A tryptophan on a strand of the catalytic subunit of human molybdopterin synthase is the most distinctive residue of the target site, which also takes in nearby loops and helices rich in lysine and glutamate. The binder is a nanobody, and both chains are numbered sequentially, without an antibody scheme. All structures and effects on binding described here are computed predictions, not laboratory measurements.

Target sequence: MSSLEISSSCFSLETKLPLSPPLVEDSAFEPSRKDMDEVEEKSKDVINFTAEKLSVDEVSQLVISPLCGAISLFVGTTRNNFEGKKVISLEYEAYLPMAENEVRKICSDIRQKWPVKHIAVFHRLGLVPVSEASIIIAVSSAHRAASLEAVSYAIDTLKAKVPIWKKEIYEESSTWKGNKECFWASNS

Starting nanobody: QLQLVESGGGLVQAGGSLRLSCTASGSAIFMGWFRQGPGKEREFVAVIVVGDGSAYYVDSVKGRFTISRDNAKNTLYLQMNSLKSEDTAVYYCAAKGPGIDGDSYWGKGTRVTVSS

Structure prediction before any mutation:
């Protein structure tokens, strides 16, 4: 059984051009079309911290694969209440080199635990109005169990280990006094 | 509800040193310092991960500032050496509470003025 004969299983009408695919088994490293599709589509991790509004459609499209029958998503949004007060927005800050590194570790941990294909983690920084997304996590996998479990792990671990800071902005009494009033409040 | 109380700000000459303190009333998973200078946006300064002590700094303060924590006193420190006029700012302590859905908390700030 020669490992160099793999090319014959992928023979197509291209062979009416005897010159194009030499039968010398140049395609000995050419797996079947199915194997080539799997080898050529590399798994990817897409990590993005951005001030821009997040799009569920954009993020979910990044993890589409013909090898996957499932995409699982988590979308974290701003609620209009916190501890009985009306919230109008959240403000998020992060130290990007650390935050990105910690999210990369989360993606690596996921791949050690589940057979997932693509992972996308998008986190918005700055002001996030009520009902807008602060975070979108998308994971694709061949079957739903891996992606569902991976997404759950990702959001739990991100909130526990990634230093992303959150401040509630309330309707009337919530002033970010610190920006200007902290300079001024230094007299007090 | 986690309370953060900063202290240690003041007036110092360029090249001098100050140590800021922040006492937390409860547990946190990470704690850090932010600052806001005159007419500037608030910026990250340093963070420490409470569990393993890993510390990270913005490039402009590396080698001059050291973040540390006294676990027994639940107190965060920022040792600021070789101070420059551009370090003049209100410094805020920040912390994230324990748990998966832990909230972020902010102190009221302590003012540091570096005179030339």
């Amino acid at each position: 059984m020669s490992s160099l004969e793999i090319s014959s299983s992928c023979f197509s009408l291209e062979t009416k051009l005897p010159l194009s695919p030499p039968l010398v088994e140049d395609s000995a490293f050419e797996p079947s079309r199915k194997d080539m599709d799997e080898v050529e589509e590399k798994s990817k991790d897409v990590i993005n911290f951005t001030a821009e509004k997040l799009s569920v459609d954009e993020v979910s499209q990044l993890v589409i694969s013909p090898l996957c029958g499932a995409i699982s998503l988590f979308v974290g949004t701003t609620r209009n209440n916190f501890e009985g007060k009306k919230v109008i927005s959240l403000e998020y800050e992060a130290y990007l080199p650390m935050a990105e590194n910690e999210v990369r570790k989360i993606c690596s941990d996921i791949r050690q635990k589940w057979p997932v294909k693509h992972i996308a983690v998008f986190h918005r920084l700055g002001l996030v109005p009520v009902s807008e997304a602060s975070i979108i996590i998308a994971v694709s996998s061949a079957h739903r169990a891996a992606s569902l479990e991976a997404v759950s792990y990702a959001i739990d671990t991100l909130k526990a280990k990634v230093p992303i800071w959150k401040k509630e902005i309330y309707e009337e009494s919530s002033t970010w006094k610190g920006n200007k009033e902290c300079f001024w409040a230094s007299n007090s | 509800q986690l309370q953060l109380v900063e202290s240690g700000g003041g007036l110092v000459q360029a090249g001098g040193s100050l140590r800021l303190s922040c006492t937390a009333s409860g547990s946190a998973i990470f704690m850090g310092w932010f600052r806001q200078g005159p007419g500037k946006e608030r910026e990250f300064v340093a963070v420490i991960v409470v569990g393993d002590g890993s510390a990270y700094y913005v490039d402009s303060v590396k080698g001059r500032f050291t973040i540390s924590r006294d676990n027994a006193k639940n107190t965060l420190y920022l040792q600021m050496n070789s101070l420059k006029s551009e370090d003049t700012a209100v410094y805020y302590c920040a912390a994230k509470g324990p748990g998966i859905d832990g909230d972020s908390y902010w102190g009221k700030g302590t003012r540091v003025t570096v005179s030339s």

Each mutant is compared with the parent sequence, the best design up to that point. Replacements are always in the binder.

## Mutant 1: F30L

F30L trades an aromatic ring in CDR1 for a smaller aliphatic side chain. The starting nanobody has no reliable pose, so F30 has no assignable contacts. Predicted affinity for the target is maintained. The pose remains uncertain, and F30 stays.

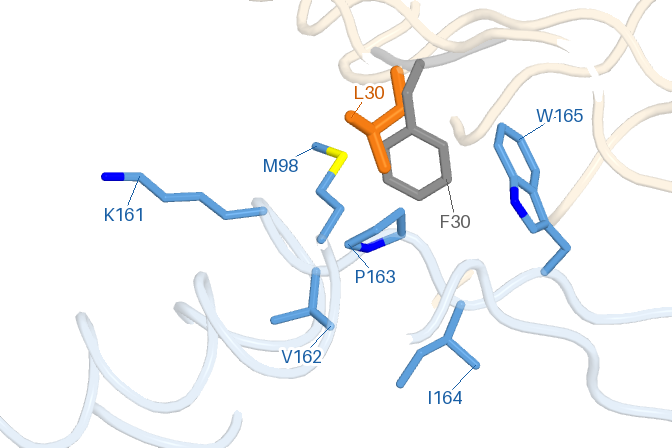
F30L near target P163 and W165, with the old side chain gray, the new one orange and target residues blue. The close-ups each come from a single predicted structure, whose polar contacts are dashed; the discussion ignores those that don't recur across predictions.

## Mutant 2: I29Y and G99W

I29Y in CDR1 and G99W in CDR3 put large rings at positions with no established contacts. Predicted binding after these replacements is reduced. No dependable pose emerges to explain why, and the pair is dropped.

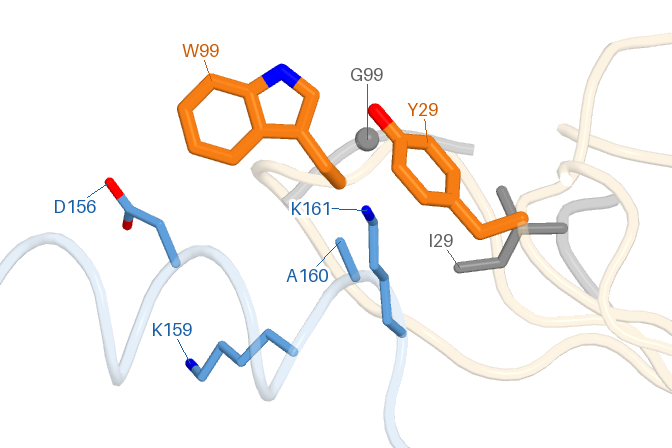
I29Y and G99W with target D156, K159, A160 and K161.

## Mutant 3: I29G and I100L

I29G removes a CDR1 side chain, while I100L moves a branch point in CDR3; neither isoleucine has known partners. The variant is predicted to be about as able to bind as the parent sequence. Its placement is still unresolved, and neither replacement is kept.

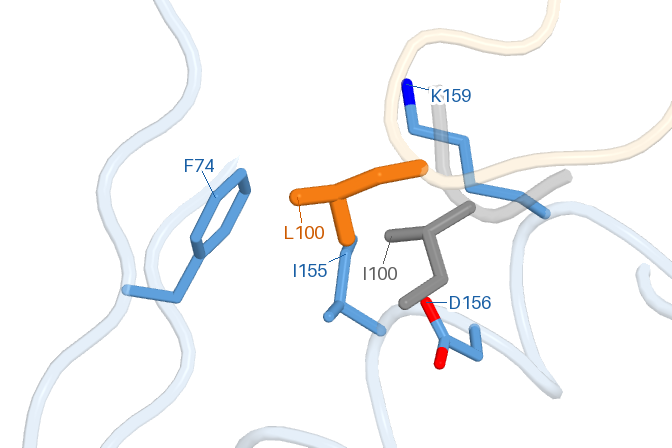
I100L with target F74, I155 and K159, the old binder laid onto the new pose.

## Mutant 4: I29Y and V49I

I29Y is paired with V49I, which lengthens a CDR2 side chain by one carbon. Neither old residue can be placed against the target. Predicted affinity increases, and this becomes the parent sequence.

A defined pose appears, with binder Y29 against target K159 and A160, and binder I49 against target K161. The lysines' hydrocarbon stems probably offer both a nonpolar surface. Neither replacement can be credited alone, and I29Y was not enough alongside G99W.

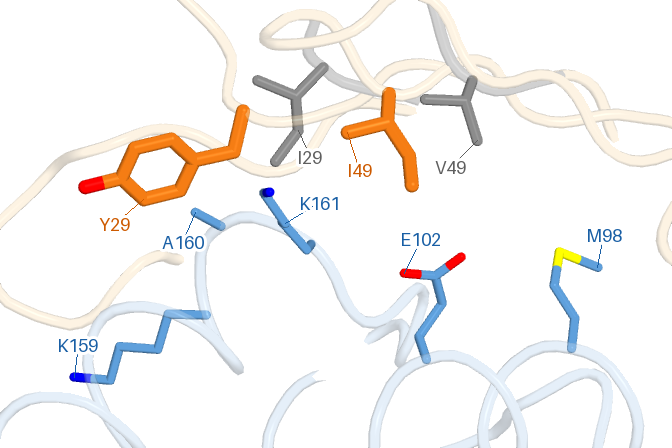
I29Y and V49I with target K159, A160 and K161.

## Mutant 5: G51S

G51S gives a small polar side chain to a CDR2 glycine that has no persistent target contact. Modelled binding improves, and the replacement is kept. S51 only grazes target K161, while binder Q1 gains a hydrogen bond to target E83. Serine may help by limiting the loop's flexibility.

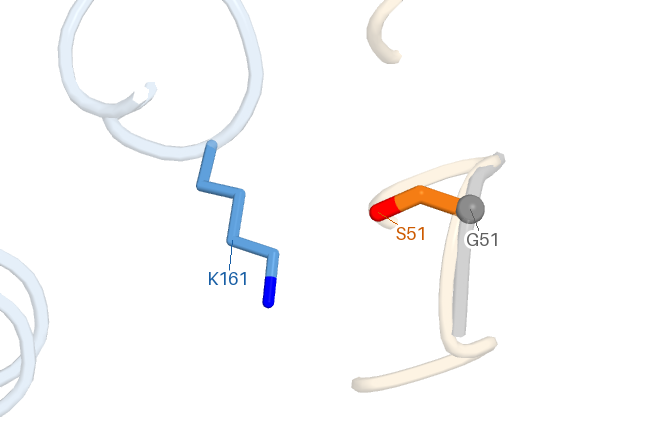
G51S beside target K161.

## Mutant 6: I49L and G102Y

I49L reshapes a residue resting on target E102 and K161, and G102Y enlarges a CDR3 glycine that brushes target K166. The variant is expected to bind about as well as the parent sequence, which stays.

L49 lies against target M98. Y102 meets target Y92, L158, K159, I164 and K166, with hydrogen bonds to I164 and K166. Elsewhere, binder Q36 gains target W184, but binder Y29 loses target K159 and binder V47 loses target P163. Gains and losses plausibly cancel.

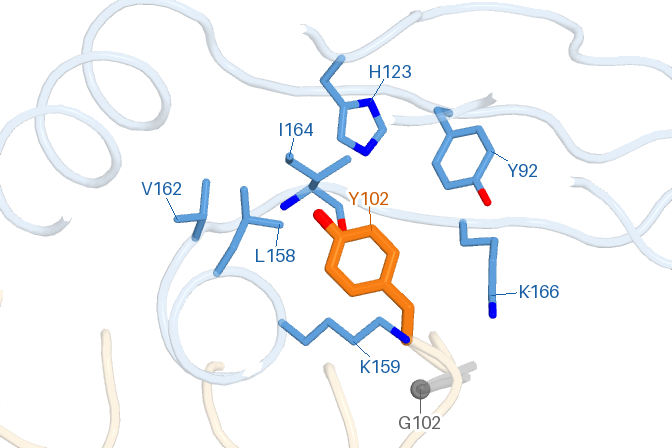
G102Y among target Y92, L158, K159, I164 and K166.

## Mutant 7: I100Y

I100Y places a phenol ring at a CDR3 position that just reaches target K159. Computed affinity is maintained, and I100 stays. Tyrosine makes the same marginal contact, suggesting that this side chain contributes little. Binder Y56 gains a hydrogen bond to target K105, while binder R42 loses its salt bridge to target E93.

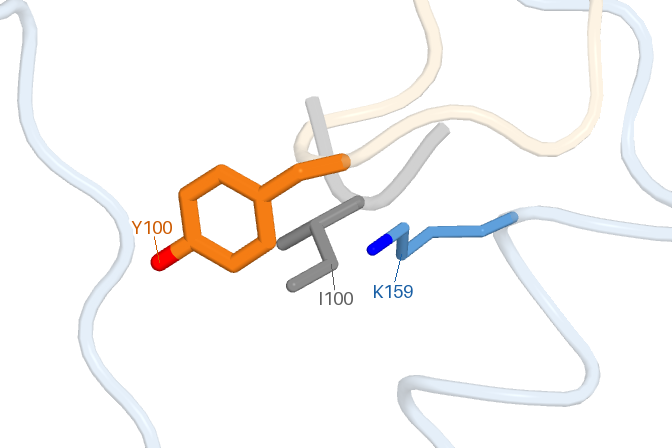
I100Y beside target K159.

## Mutant 8: S51K and S104W

S51K puts a positive charge where serine grazes target K161. S104W replaces a CDR3 serine that sits against target K166 and hydrogen-bonds to its backbone. Predicted binding is greatly reduced, and both are discarded. No reliable pose survives. Repulsion between lysines or crowding by tryptophan could be responsible.

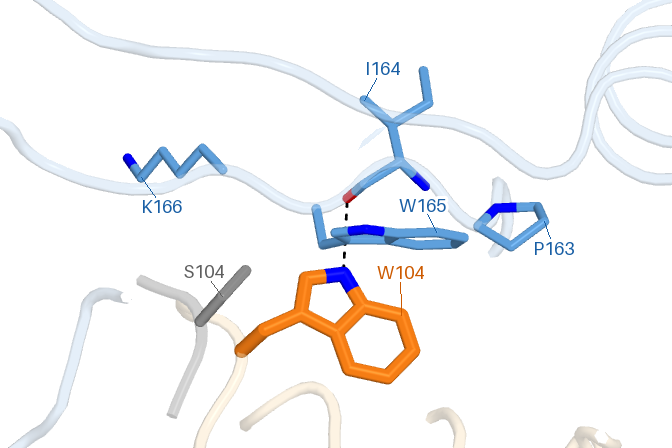
S104W with target P163, I164, W165 and K166.

## Mutant 9: P98A and D101Y

In CDR3, P98A replaces a proline with no lasting target contact. D101Y replaces an aspartate that forms a salt bridge with target R79 and a backbone hydrogen bond to target K166. The variant is predicted to be less able to bind and is set aside.

A98 stays clear of the target, and Y101 merely skims target R79 and K159. Losing the aspartate's polar bonds is the likely cost, though removing proline may also loosen the loop.

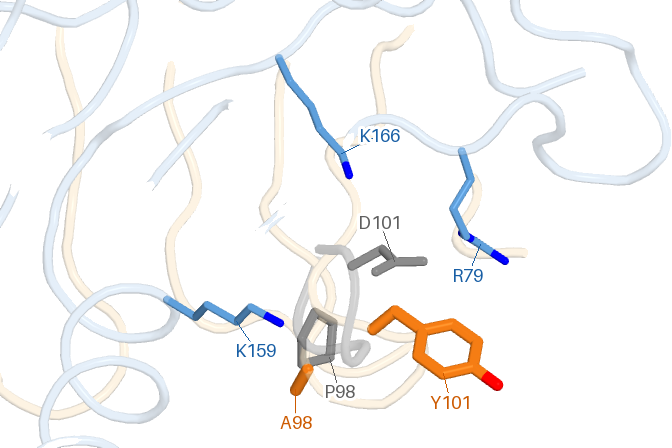
D101Y and P98A with target R79, K159 and K166.

## Mutant 10: D101L

D101L alone exchanges the partner of target R79 for a similarly shaped nonpolar residue. Predicted affinity decreases sharply, so D101 stays. The nanobody can no longer be placed with confidence, which suggests that pairing a carboxylate with this arginine anchors CDR3.

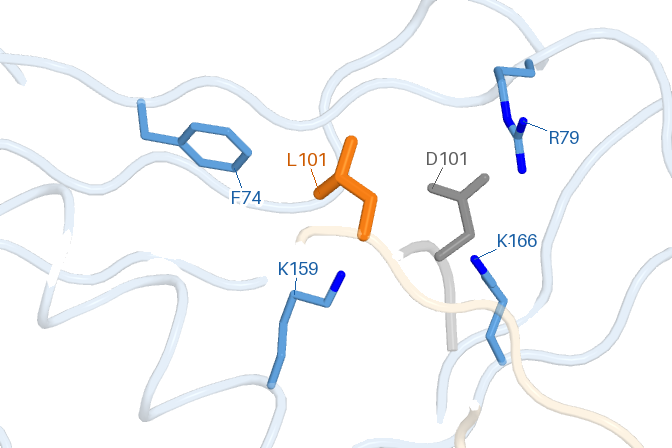
D101L with target F74, R79, K159 and K166.

## Mutant 11: D101Y and D103Y

D101Y and D103Y remove both CDR3 aspartates. D101 pairs with target R79, while D103 rests on target F82 and forms a salt bridge with target K166, close to the target's E168. Modelled binding is reduced, and the pair is rejected. The pose becomes uncertain, plausibly because neutral rings cannot replace the charge pairs.

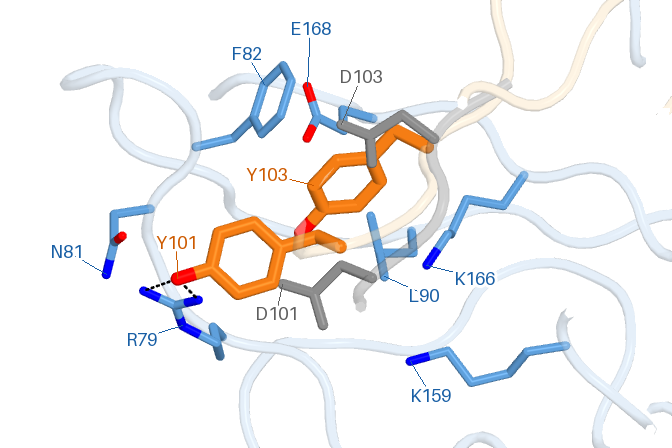
D101Y and D103Y with target R79, F82, K166 and E168.

## Mutant 12: A55T and K96N

A55T alters a residue at the end of CDR2 with no stable target contact. K96N shortens and neutralizes a CDR3 lysine in light contact with target K159, I164 and W165. The variant is predicted to be far better able to bind and becomes the parent sequence.

T55 remains off the interface, N96 brushes target I164 and W165, and binder I49 now also reaches target P163. Removing a positive charge near target K159 may relieve repulsion, although the replacements are not tested separately.

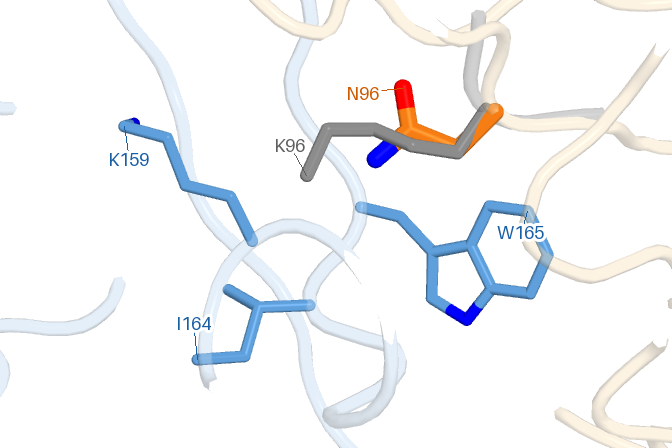
K96N with target K159, I164 and W165.

## Mutant 13: S104E

S104E puts a longer, acidic residue in place of the serine bonded to the backbone of target K166. Computed affinity decreases, and S104 stays. E104 keeps that bond and lies against target W165 and K166, but binder V47 loses target W165 and binder D103 loses target F82. The larger side chain seems to displace other contacts.

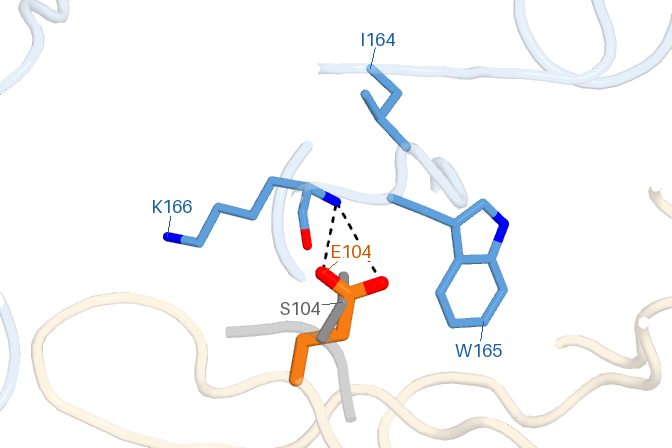
S104E with target I164, W165 and K166.

## Mutant 14: Y29G and N96R

Y29G deletes the ring resting on target K159 and A160, and N96R restores a positive charge where asparagine brushes target I164 and W165. Predicted binding is greatly reduced, and neither is kept. No trustworthy pose remains; lost packing, renewed repulsion or both may be the cause.

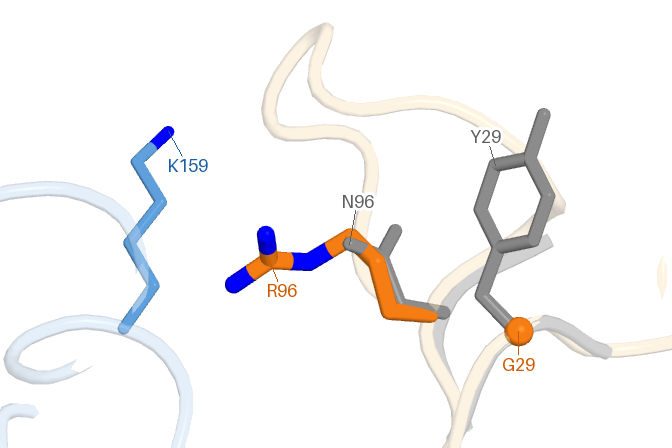
N96R and Y29G with target K159, the old binder laid onto the new pose.

## Mutant 15: S54K and G102A

S54K replaces a CDR2 serine at the fringe of target E102 and K105, and G102A adds a methyl group to the glycine near target K166. The variant is expected to be less able to bind and is dropped.

A102 meets target K159, and binder F34 and Y92 gain target W184. However, K54 sits near target K105, and their repulsion may outweigh the added packing.

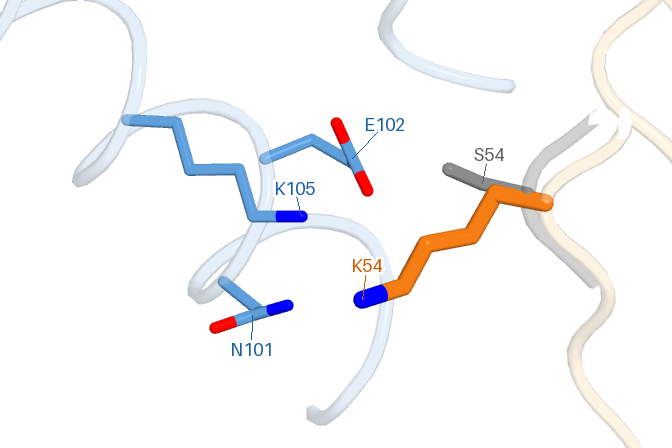
S54K with target N101, E102 and K105.

## Mutant 16: G97A

G97A adds a methyl group to a CDR3 glycine that makes no consistent target contact. Predicted affinity increases, and A97 joins the parent sequence. Alanine makes no consistent contact either, so the interface does not explain the gain. A stiffer loop is one possibility.

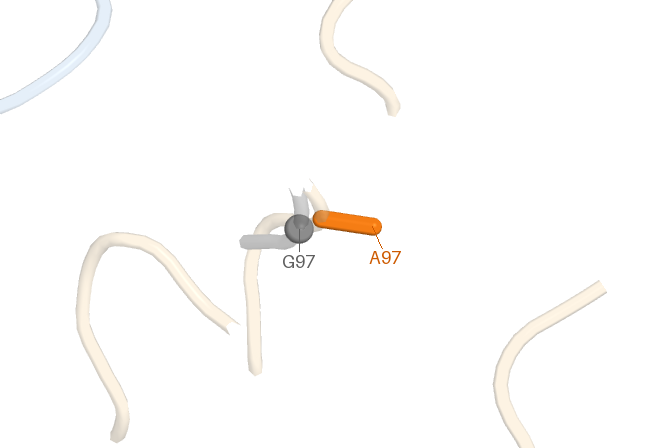
G97A, with no target residue close enough to be drawn.

## Mutant 17: F30W and D103M

F30W enlarges a ring lying on target V162, P163 and W165. D103M replaces the aspartate that touches target F82 and pairs with target K166, near the target's acidic E83 and E168. Modelled binding is reduced, and both are discarded.

The pose shifts: W30 meets target K161 and P163, while M103 meets target F82, E83 and A185. The salt bridge to target K166 disappears, as does that between binder R42 and target E93. Either added bulk or lost charge could drive the move.

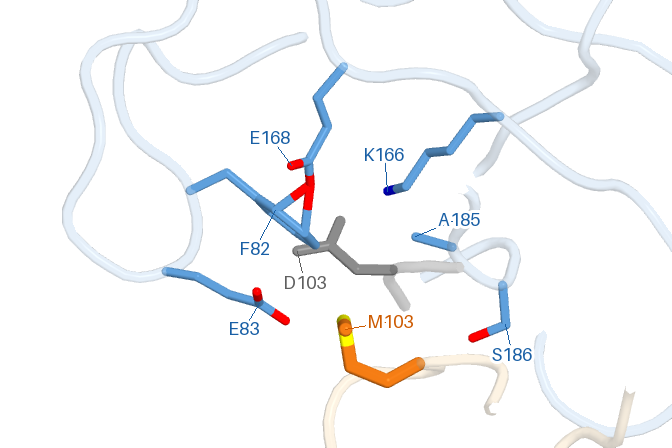
D103M with target F82, E83, K166 and A185.

## Mutant 18: I49T and G102P

I49T puts a smaller, polar residue where isoleucine contacts target E102, K161 and P163. G102P constrains the backbone near target K166. The variant is predicted to be less able to bind and is not adopted.

P102 rests on target K159, but T49 only skims target M98 and K161, and binder Y56 loses its hydrogen bonds to target N101 and E102. A looser hold on that helix is a likely cause, though proline may contribute.

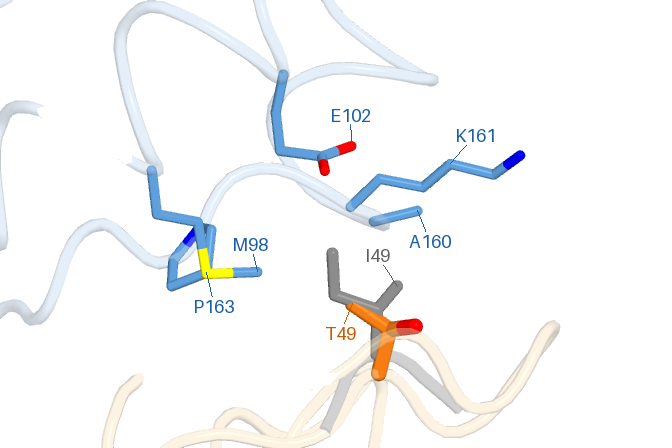
I49T with target M98, E102, K161 and P163.

## The resulting design

The best design is mutant 16, which carries I29Y, V49I, G51S, A55T, K96N and G97A. It is predicted to bind far better than the starting nanobody, with a confidently modelled interface.

Final sequence: QLQLVESGGGLVQAGGSLRLSCTASGSAYFMGWFRQGPGKEREFVAVIIVSDGSTYYVDSVKGRFTISRDNAKNTLYLQMNSLKSEDTAVYYCAANAPGIDGDSYWGKGTRVTVSS

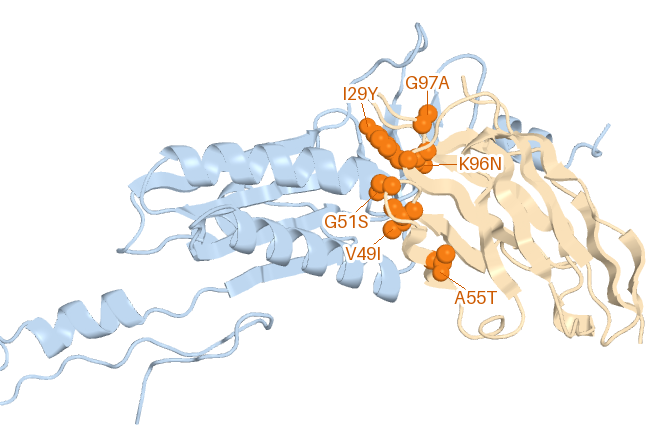
The final complex, with the target pale blue, the binder pale orange and side chains that differ from the start as orange spheres.

The predictions favor a nonpolar center, with binder F30, F34, V47 and A94 gathered around target W165. Beside it, they favor an aromatic residue at binder position 29 against target K159 and A160, and an aliphatic one at position 49 against target K161 and P163. Binder Y56 supplies both packing and hydrogen bonds along the target helix bearing M98, N101 and E102.

Around this center, they favor complementary charges: binder D101 with target R79, the best supported pairing, then binder D103 with target K166 and binder R42 with target E93. Small residues suit binder positions 51, 97 and 104, with serine at 104 bonding to the target backbone, and the best design has neutral asparagine at 96.

The predictions disfavor removing the CDR3 aspartates or enlarging S104. Positive charges at binder positions 51, 54 and 96, all near target lysines, also appear worth avoiding, though that evidence comes from paired replacements. Mutants with tyrosine at binder position 100 or 102 show no net predicted gain, even where the ring adds contacts.